The target is a VOC family protein from Pseudomonadota: MNLIAHVEIPATDLNRAMGFYSAVFGVNFGDIVTIHDNKMAYFPFEEGQDGASGALVQGDVYVPTRDGAIIYLSVQDIDDVLANAVAHGSTVLFPKTPLNESSFVAEIADSEGNRIAIQSI

The binder is a nanobody, numbered straight along its chain rather than by an antibody scheme, and it starts as: QVQLQESGGGLVQAGGSLRLSCAASGSTSSIIATGWYRQAPGKEREFVAGITSSGSAGYADSVKGRFTISRDNDTVYLQMNSLKPEDTAVYYCAAYAPVGSSSPGLEEYWGQGTQVTVSS

Folding the sequences together gives this model.
Amino acid sequence: MNLIAHVEIPATDLNRAMGFYSAVFGVNFGDIVTIHDNKMAYFPFEEGQDGASGALVQGDVYVPTRDGAIIYLSVQDIDDVLANAVAHGSTVLFPKTPLNESSFVAEIADSEGNRIAIQSI
Amino acid sequence: QVQLQESGGGLVQAGGSLRLSCAASGSTSSIIATGWYRQAPGKEREFVAGITSSGSAGYADSVKGRFTISRDNDTVYLQMNSLKPEDTAVYYCAAYAPVGSSSPGLEEYWGQGTQVTVSS
């Protein structure tokens, strides 16, 4: 059993964050869901696929930071993601770096100020 | 190496328009994104607009609907309409290129800046 079941990325402005993740990562969010006064935008999730479920979340305890846990998002083309990130005002916080013979990692600041890692498949 | 030269700045009345150009020269085929940034006196440099080599464009909220970024070969343009006094700043062009598959990072190349002054 993989220990990480779900992750939540804090947002100060949920609509701004949804726009950023859609433009940079190409994700399509569904409707915003409200749970205990928190607004949630879930990333697409398919049972039987690799990875954990996740959401962008706006709420009182969801404070964006560069100093928290680092979430790694899987991408096909790290250069394309980095290009879209910088074209949408993101800062590259950790440069594109080989992880192994065929994959790379990098870190960016999202629209909310979080440090987000990206890893090519 | 990439060199960037901005042009098109100047003095304009509020409500007017300017078109900035950023001409890139040198090893331009490696550029994956080009952006415009601005810095007003006493303030931090801020993102204005950016465009990828494939044509995907992004804008800061403060300029959305008024500014348009576009690209033609090695020249990136910023069309600035409905200018306001708060748009007064030095505008910088920046280009981003991967260093290579075995080297970390994006190379950042910056122009010298062009002054935009919007009078009320």

The site centers on a target helix bearing D79, L82, A83, N84, V86, A87 and H88. At the outset, the binder's I32 and A33 rest on A83, its T52 on A83 and N84, its Y96 on V86, and its framework F47 on A87, H88 and G89. All structures and outcomes here are computed, not measured.

How would binding shift if the binder took on G58A and P98V? It is predicted to weaken sharply. In CDR2, G58 grazes the target's A87 and H88, while the binder's P98, in CDR3, brushes D79. The variant has no reliable modelled position on the target, and this trial cannot separate the two swaps.

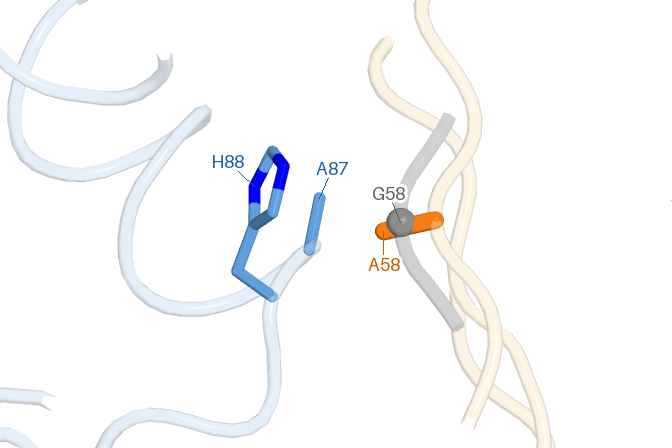
Binder swap G58A beside target A87 and H88, with old side chains in gray, new ones in orange and target residues in blue. Each close-up shows one of several predicted models, with close polar atoms joined by dashes; the discussion ignores those that don't recur across predictions.

Do G50I and S101W improve or worsen binding? They worsen it greatly, by prediction. The binder's G50, in CDR2, lies lightly against target A87, and its S101, in CDR3, against target F104. Both swaps add considerable bulk, so either might crowd the interface, but no trustworthy complex emerges to show which.

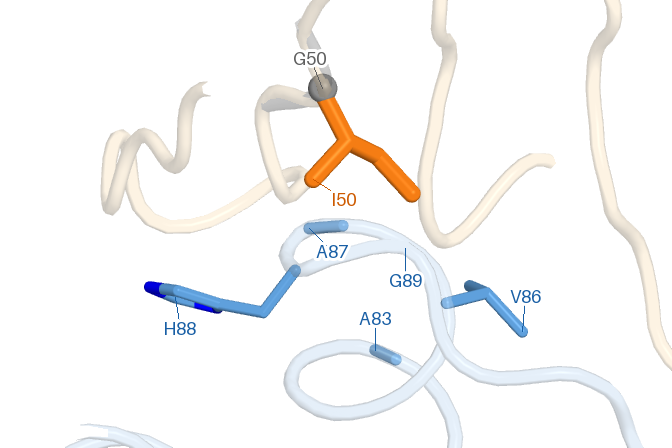
G50I laid onto the parent's pose, with target A83 and V86 through G89.

Does the G58S variant outperform the parent sequence, the best design so far? No, its predicted binding is far poorer, and its placement becomes uncertain. Since even a small serine has this effect alone, the spot beside target A87 and H88 may lack room for a side chain, or may need a backbone shape that glycine adopts easily.

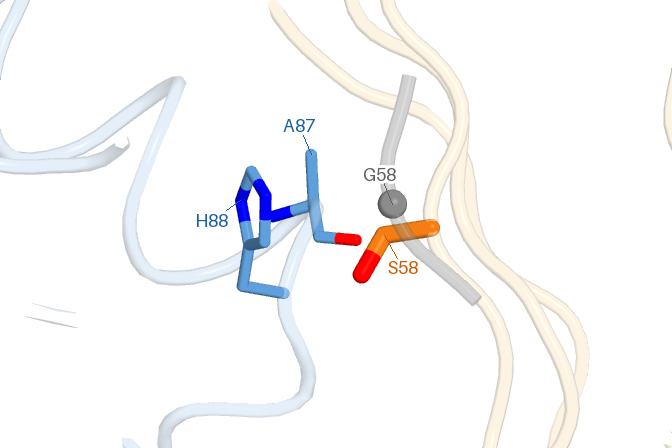
G58S beside target A87 and H88.

In what direction, if any, would G50K move binding? Steeply downward, with no dependable pose in the prediction. A long, charged lysine replaces the glycine facing target A87, whose methyl group offers no partner for a charge and probably leaves little space.

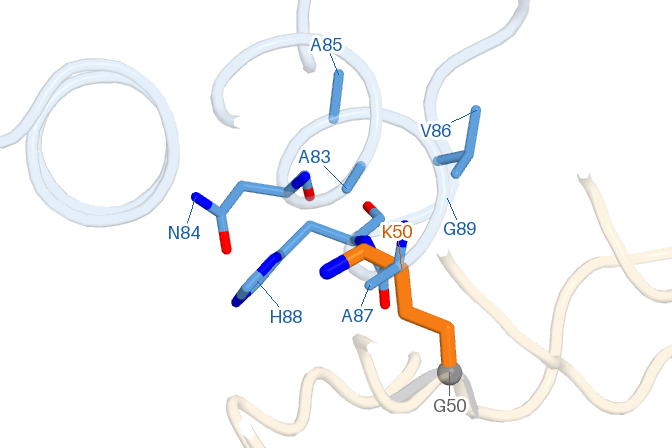
G50K laid onto the parent's pose, with target A83 through G89.

Is binding lower or higher after A57L and G105S? It is expected to be much lower. The binder's A57 and G105 both form hydrogen bonds through their backbones, to target H88 and K96 respectively. New side chains could disturb either bond, though the variant docks too uncertainly to tell.

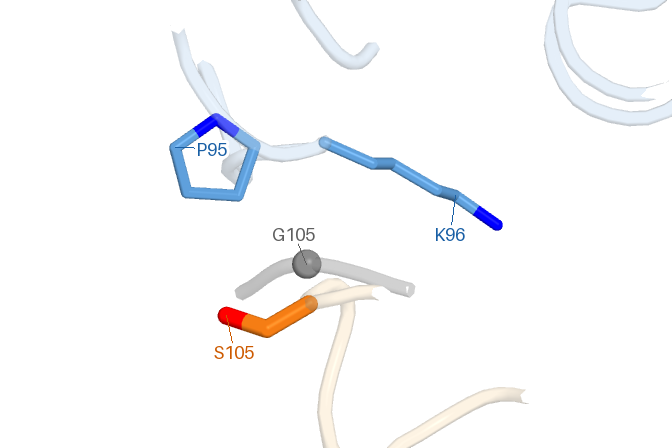
G105S beside target P95 and K96.

What would G50Y do to binding? It would likely weaken it severely, leaving no convincing complex. Tyrosine can pack well on a nonpolar surface, yet it fares like lysine opposite target A87. That suggests the obstacle is size more than charge.

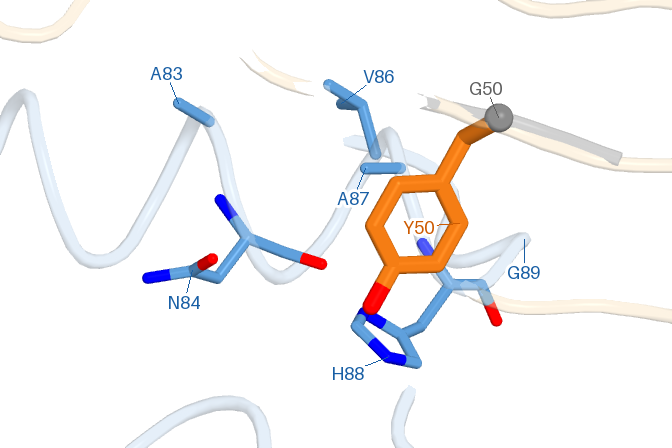
G50Y laid onto the parent's pose, with target A83, N84 and V86 through G89.

Can you tell whether A33D with G50P helps or hurts? The pair is predicted to hurt badly, and the pose is no longer credible. Aspartate puts a charge where the binder's A33 packs against nonpolar target A83, and proline constrains the backbone next to A87. Either could be responsible.

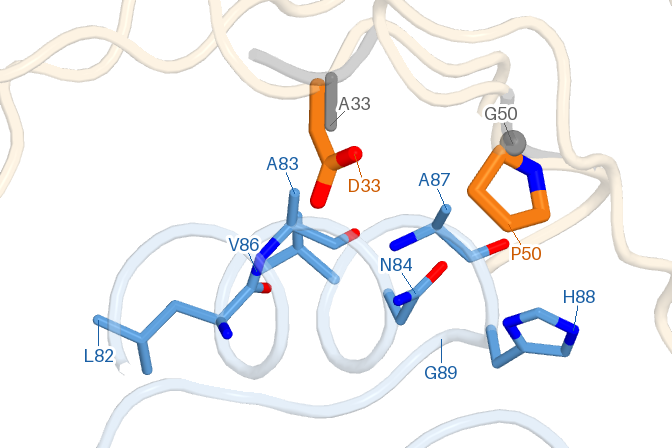
A33D and G50P laid onto the parent's pose, with target L82 through N84 and V86 through G89.

Does the variant with P98R and L106N outperform the parent sequence? Yes, by a wide predicted margin. Where proline only brushed target D79, the binder's R98 forms a salt bridge with it. Also in CDR3, L106 had skimmed target L82, V86 and V92, whereas N106 lightly meets K96. The binder's Y96 gains packing on V92, and its P104 leaves target P95. The charge pair is a plausible source of the gain, though neither swap is tested alone. Both are carried forward in the new parent sequence.

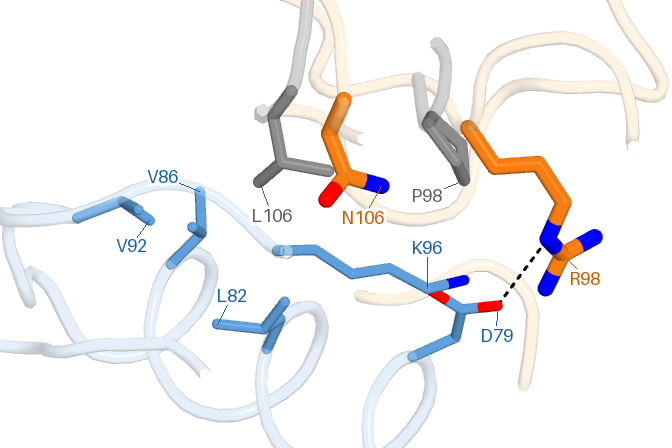
P98R and L106N with target D79, L82, V86, V92 and K96.

Which way would G50R and G105R move binding? Far downward, according to the prediction, which finds no secure placement. One arginine faces target A87, where lysine is already poorly tolerated. The other replaces the glycine that bonded to target K96 in the starting design, perhaps bringing like charges together. Their separate effects are unknown.

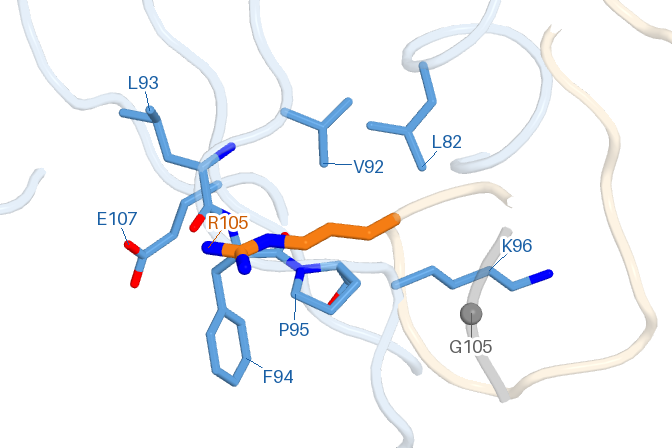
G105R laid onto the parent's pose, with target L82, V92 through K96, and E107.

Is binding lower or higher after I32Y and Y96H? Lower, in the model. In CDR1, Y32 keeps isoleucine's contact with target A83 and adds V86, but the neighboring A33 loses its packing on A83. The binder's H96 holds V86 but gives up the V92 contact that tyrosine made. The smaller, more polar ring may cover this nonpolar patch less well, although Y32 could also contribute to the decline.

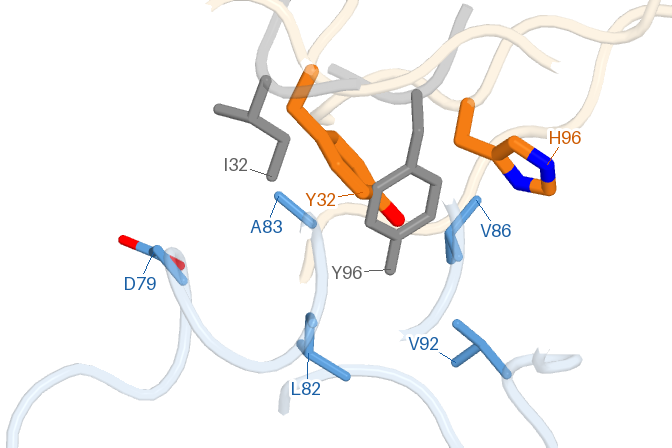
I32Y and Y96H with target D79, L82, A83, V86 and V92.

How would binding shift with S56N and A57Q in CDR2? It would probably strengthen. The binder's S56 only grazed target N84, A87 and H88. N56 packs on N84 and hydrogen bonds to N84, H88 and the backbone of A23, while Q57 keeps alanine's backbone bond to H88. An amide both donates and accepts hydrogen bonds, which suits this polar corner, so the contacts point to N56 without isolating it. Both swaps join the parent sequence.

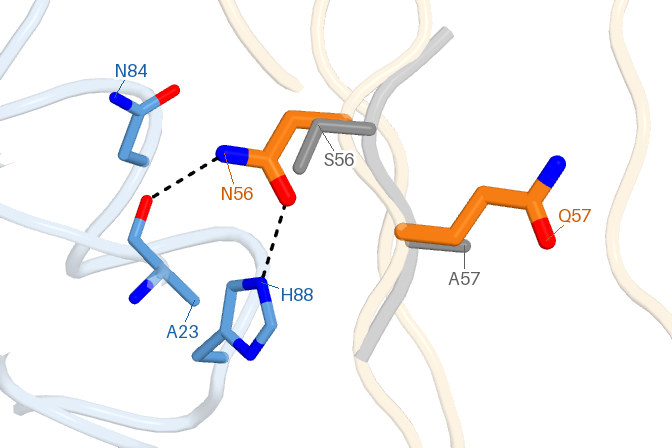
S56N and A57Q with target A23, N84 and H88.

Does T52Q improve or worsen binding? It is predicted to worsen it drastically, with no settled pose. The binder's T52, in CDR2, fits against target A83 and N84. Glutamine could in principle hydrogen bond to N84, but it is probably too long for a space that compact threonine fills.

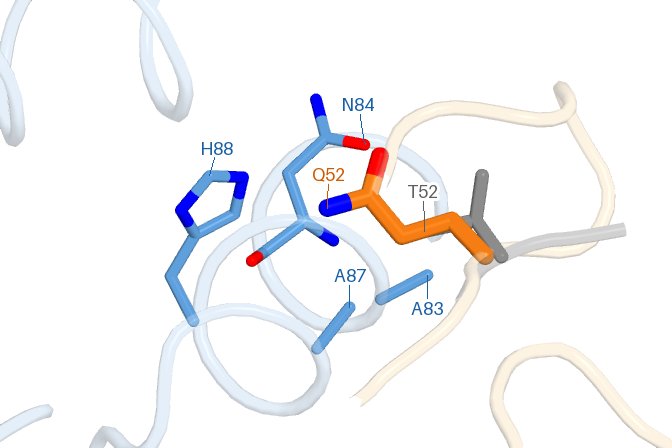
T52Q laid onto the parent's pose, with target A83, N84, A87 and H88.

Does the G58L variant bind better than the parent sequence? No, it is computed to fall far behind and cannot be placed reliably. Nonpolar leucine does no better beside target A87 and H88 than polar serine did, which supports a need for glycine itself.

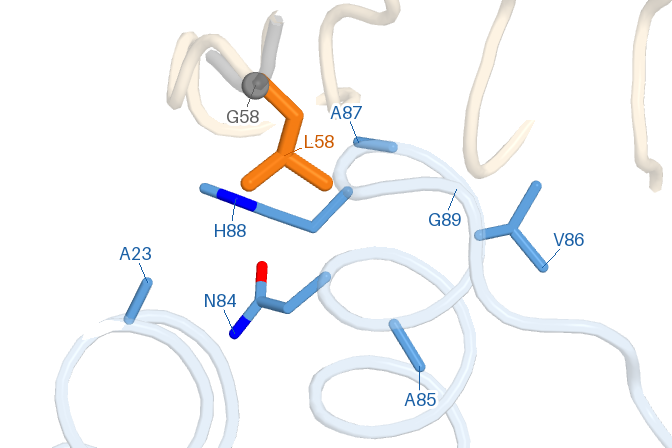
G58L laid onto the parent's pose, with target A23 and N84 through G89.

Where would G50D and Y96R take binding? A long way down, by prediction, with no clear docking. In the current parent, the binder's G50 makes a backbone-to-backbone hydrogen bond with target A87, and its Y96 packs on L82, V86 and V92. Aspartate may block that close approach, and arginine brings a charge to a hydrophobic patch. Either could explain the loss.

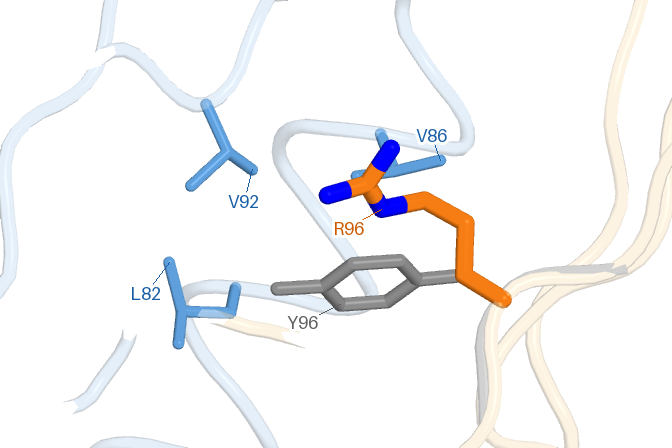
Y96R laid onto the parent's pose, with target L82, V86 and V92.

Is binding lower or higher after I32L? It is predicted to be higher. Isoleucine packed on target A83, while leucine packs on D79, and the binder's N106 gains a hydrogen bond to D79 as well. The two side chains match in size but branch at different points, so shape presumably lets the loops settle better around this aspartate. The swap enters the parent sequence.

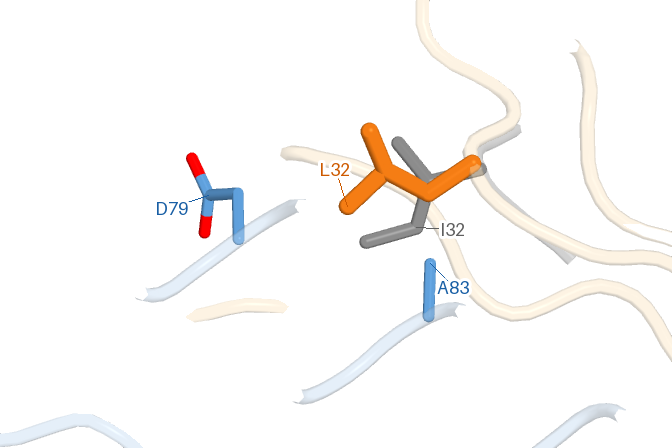
I32L with target D79 and A83.

What shift would T52W bring? A large expected drop in binding, without a believable complex. The bulky indole replaces threonine against target A83 and N84. Glutamine and tryptophan differ in chemistry but are both larger than threonine, so limited room is the likeliest shared explanation.

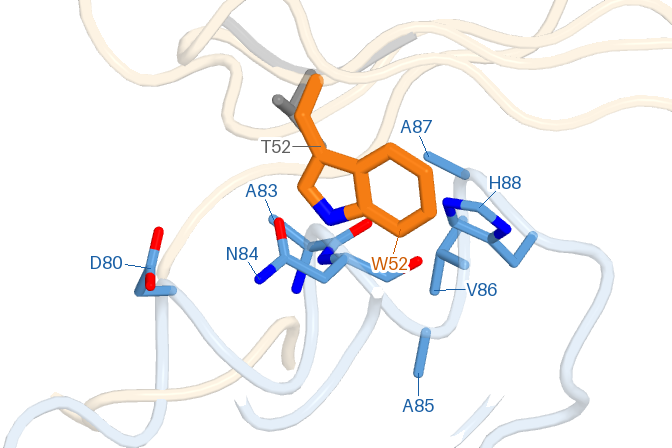
T52W laid onto the parent's pose, with target D80 and A83 through H88.

The best design overall carries I32L, S56N, A57Q, P98R and L106N. It has a confidently modelled interface and is predicted to bind far better than the starting design: QVQLQESGGGLVQAGGSLRLSCAASGSTSSILATGWYRQAPGKEREFVAGITSSGNQGYADSVKGRFTISRDNDTVYLQMNSLKPEDTAVYYCAAYARVGSSSPGNEEYWGQGTQVTVSS

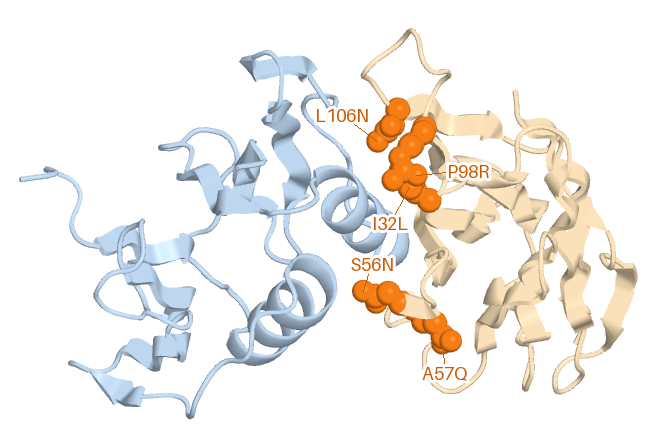
The whole final complex, with the target pale blue, the binder pale orange and side chains that differ from the start as orange spheres.

The predictions favor a binder that lies close against the target helix. That means glycine at binder positions 50 and 58, both of which end up bonding backbone to backbone with target A87, and compact A33 and T52 against A83. Nonpolar packing comes from the binder's F47 over A87, H88 and G89, its Y96 on L82 and V86, and its P104 on the target's P98.

On either side of this core, the predictions favor polar partners. Target D79 takes a salt bridge from binder R98 and a hydrogen bond from N106, with L32 packed alongside. Target A23, N84 and H88 pair with binder N56, and the backbone of Q57 also holds H88. The clearest things to avoid are side chains at binder positions 50 and 58 and extra bulk at 52. Charge at 33 and replacements for Y96 or G105 also look unfavorable, though that evidence comes only from paired swaps.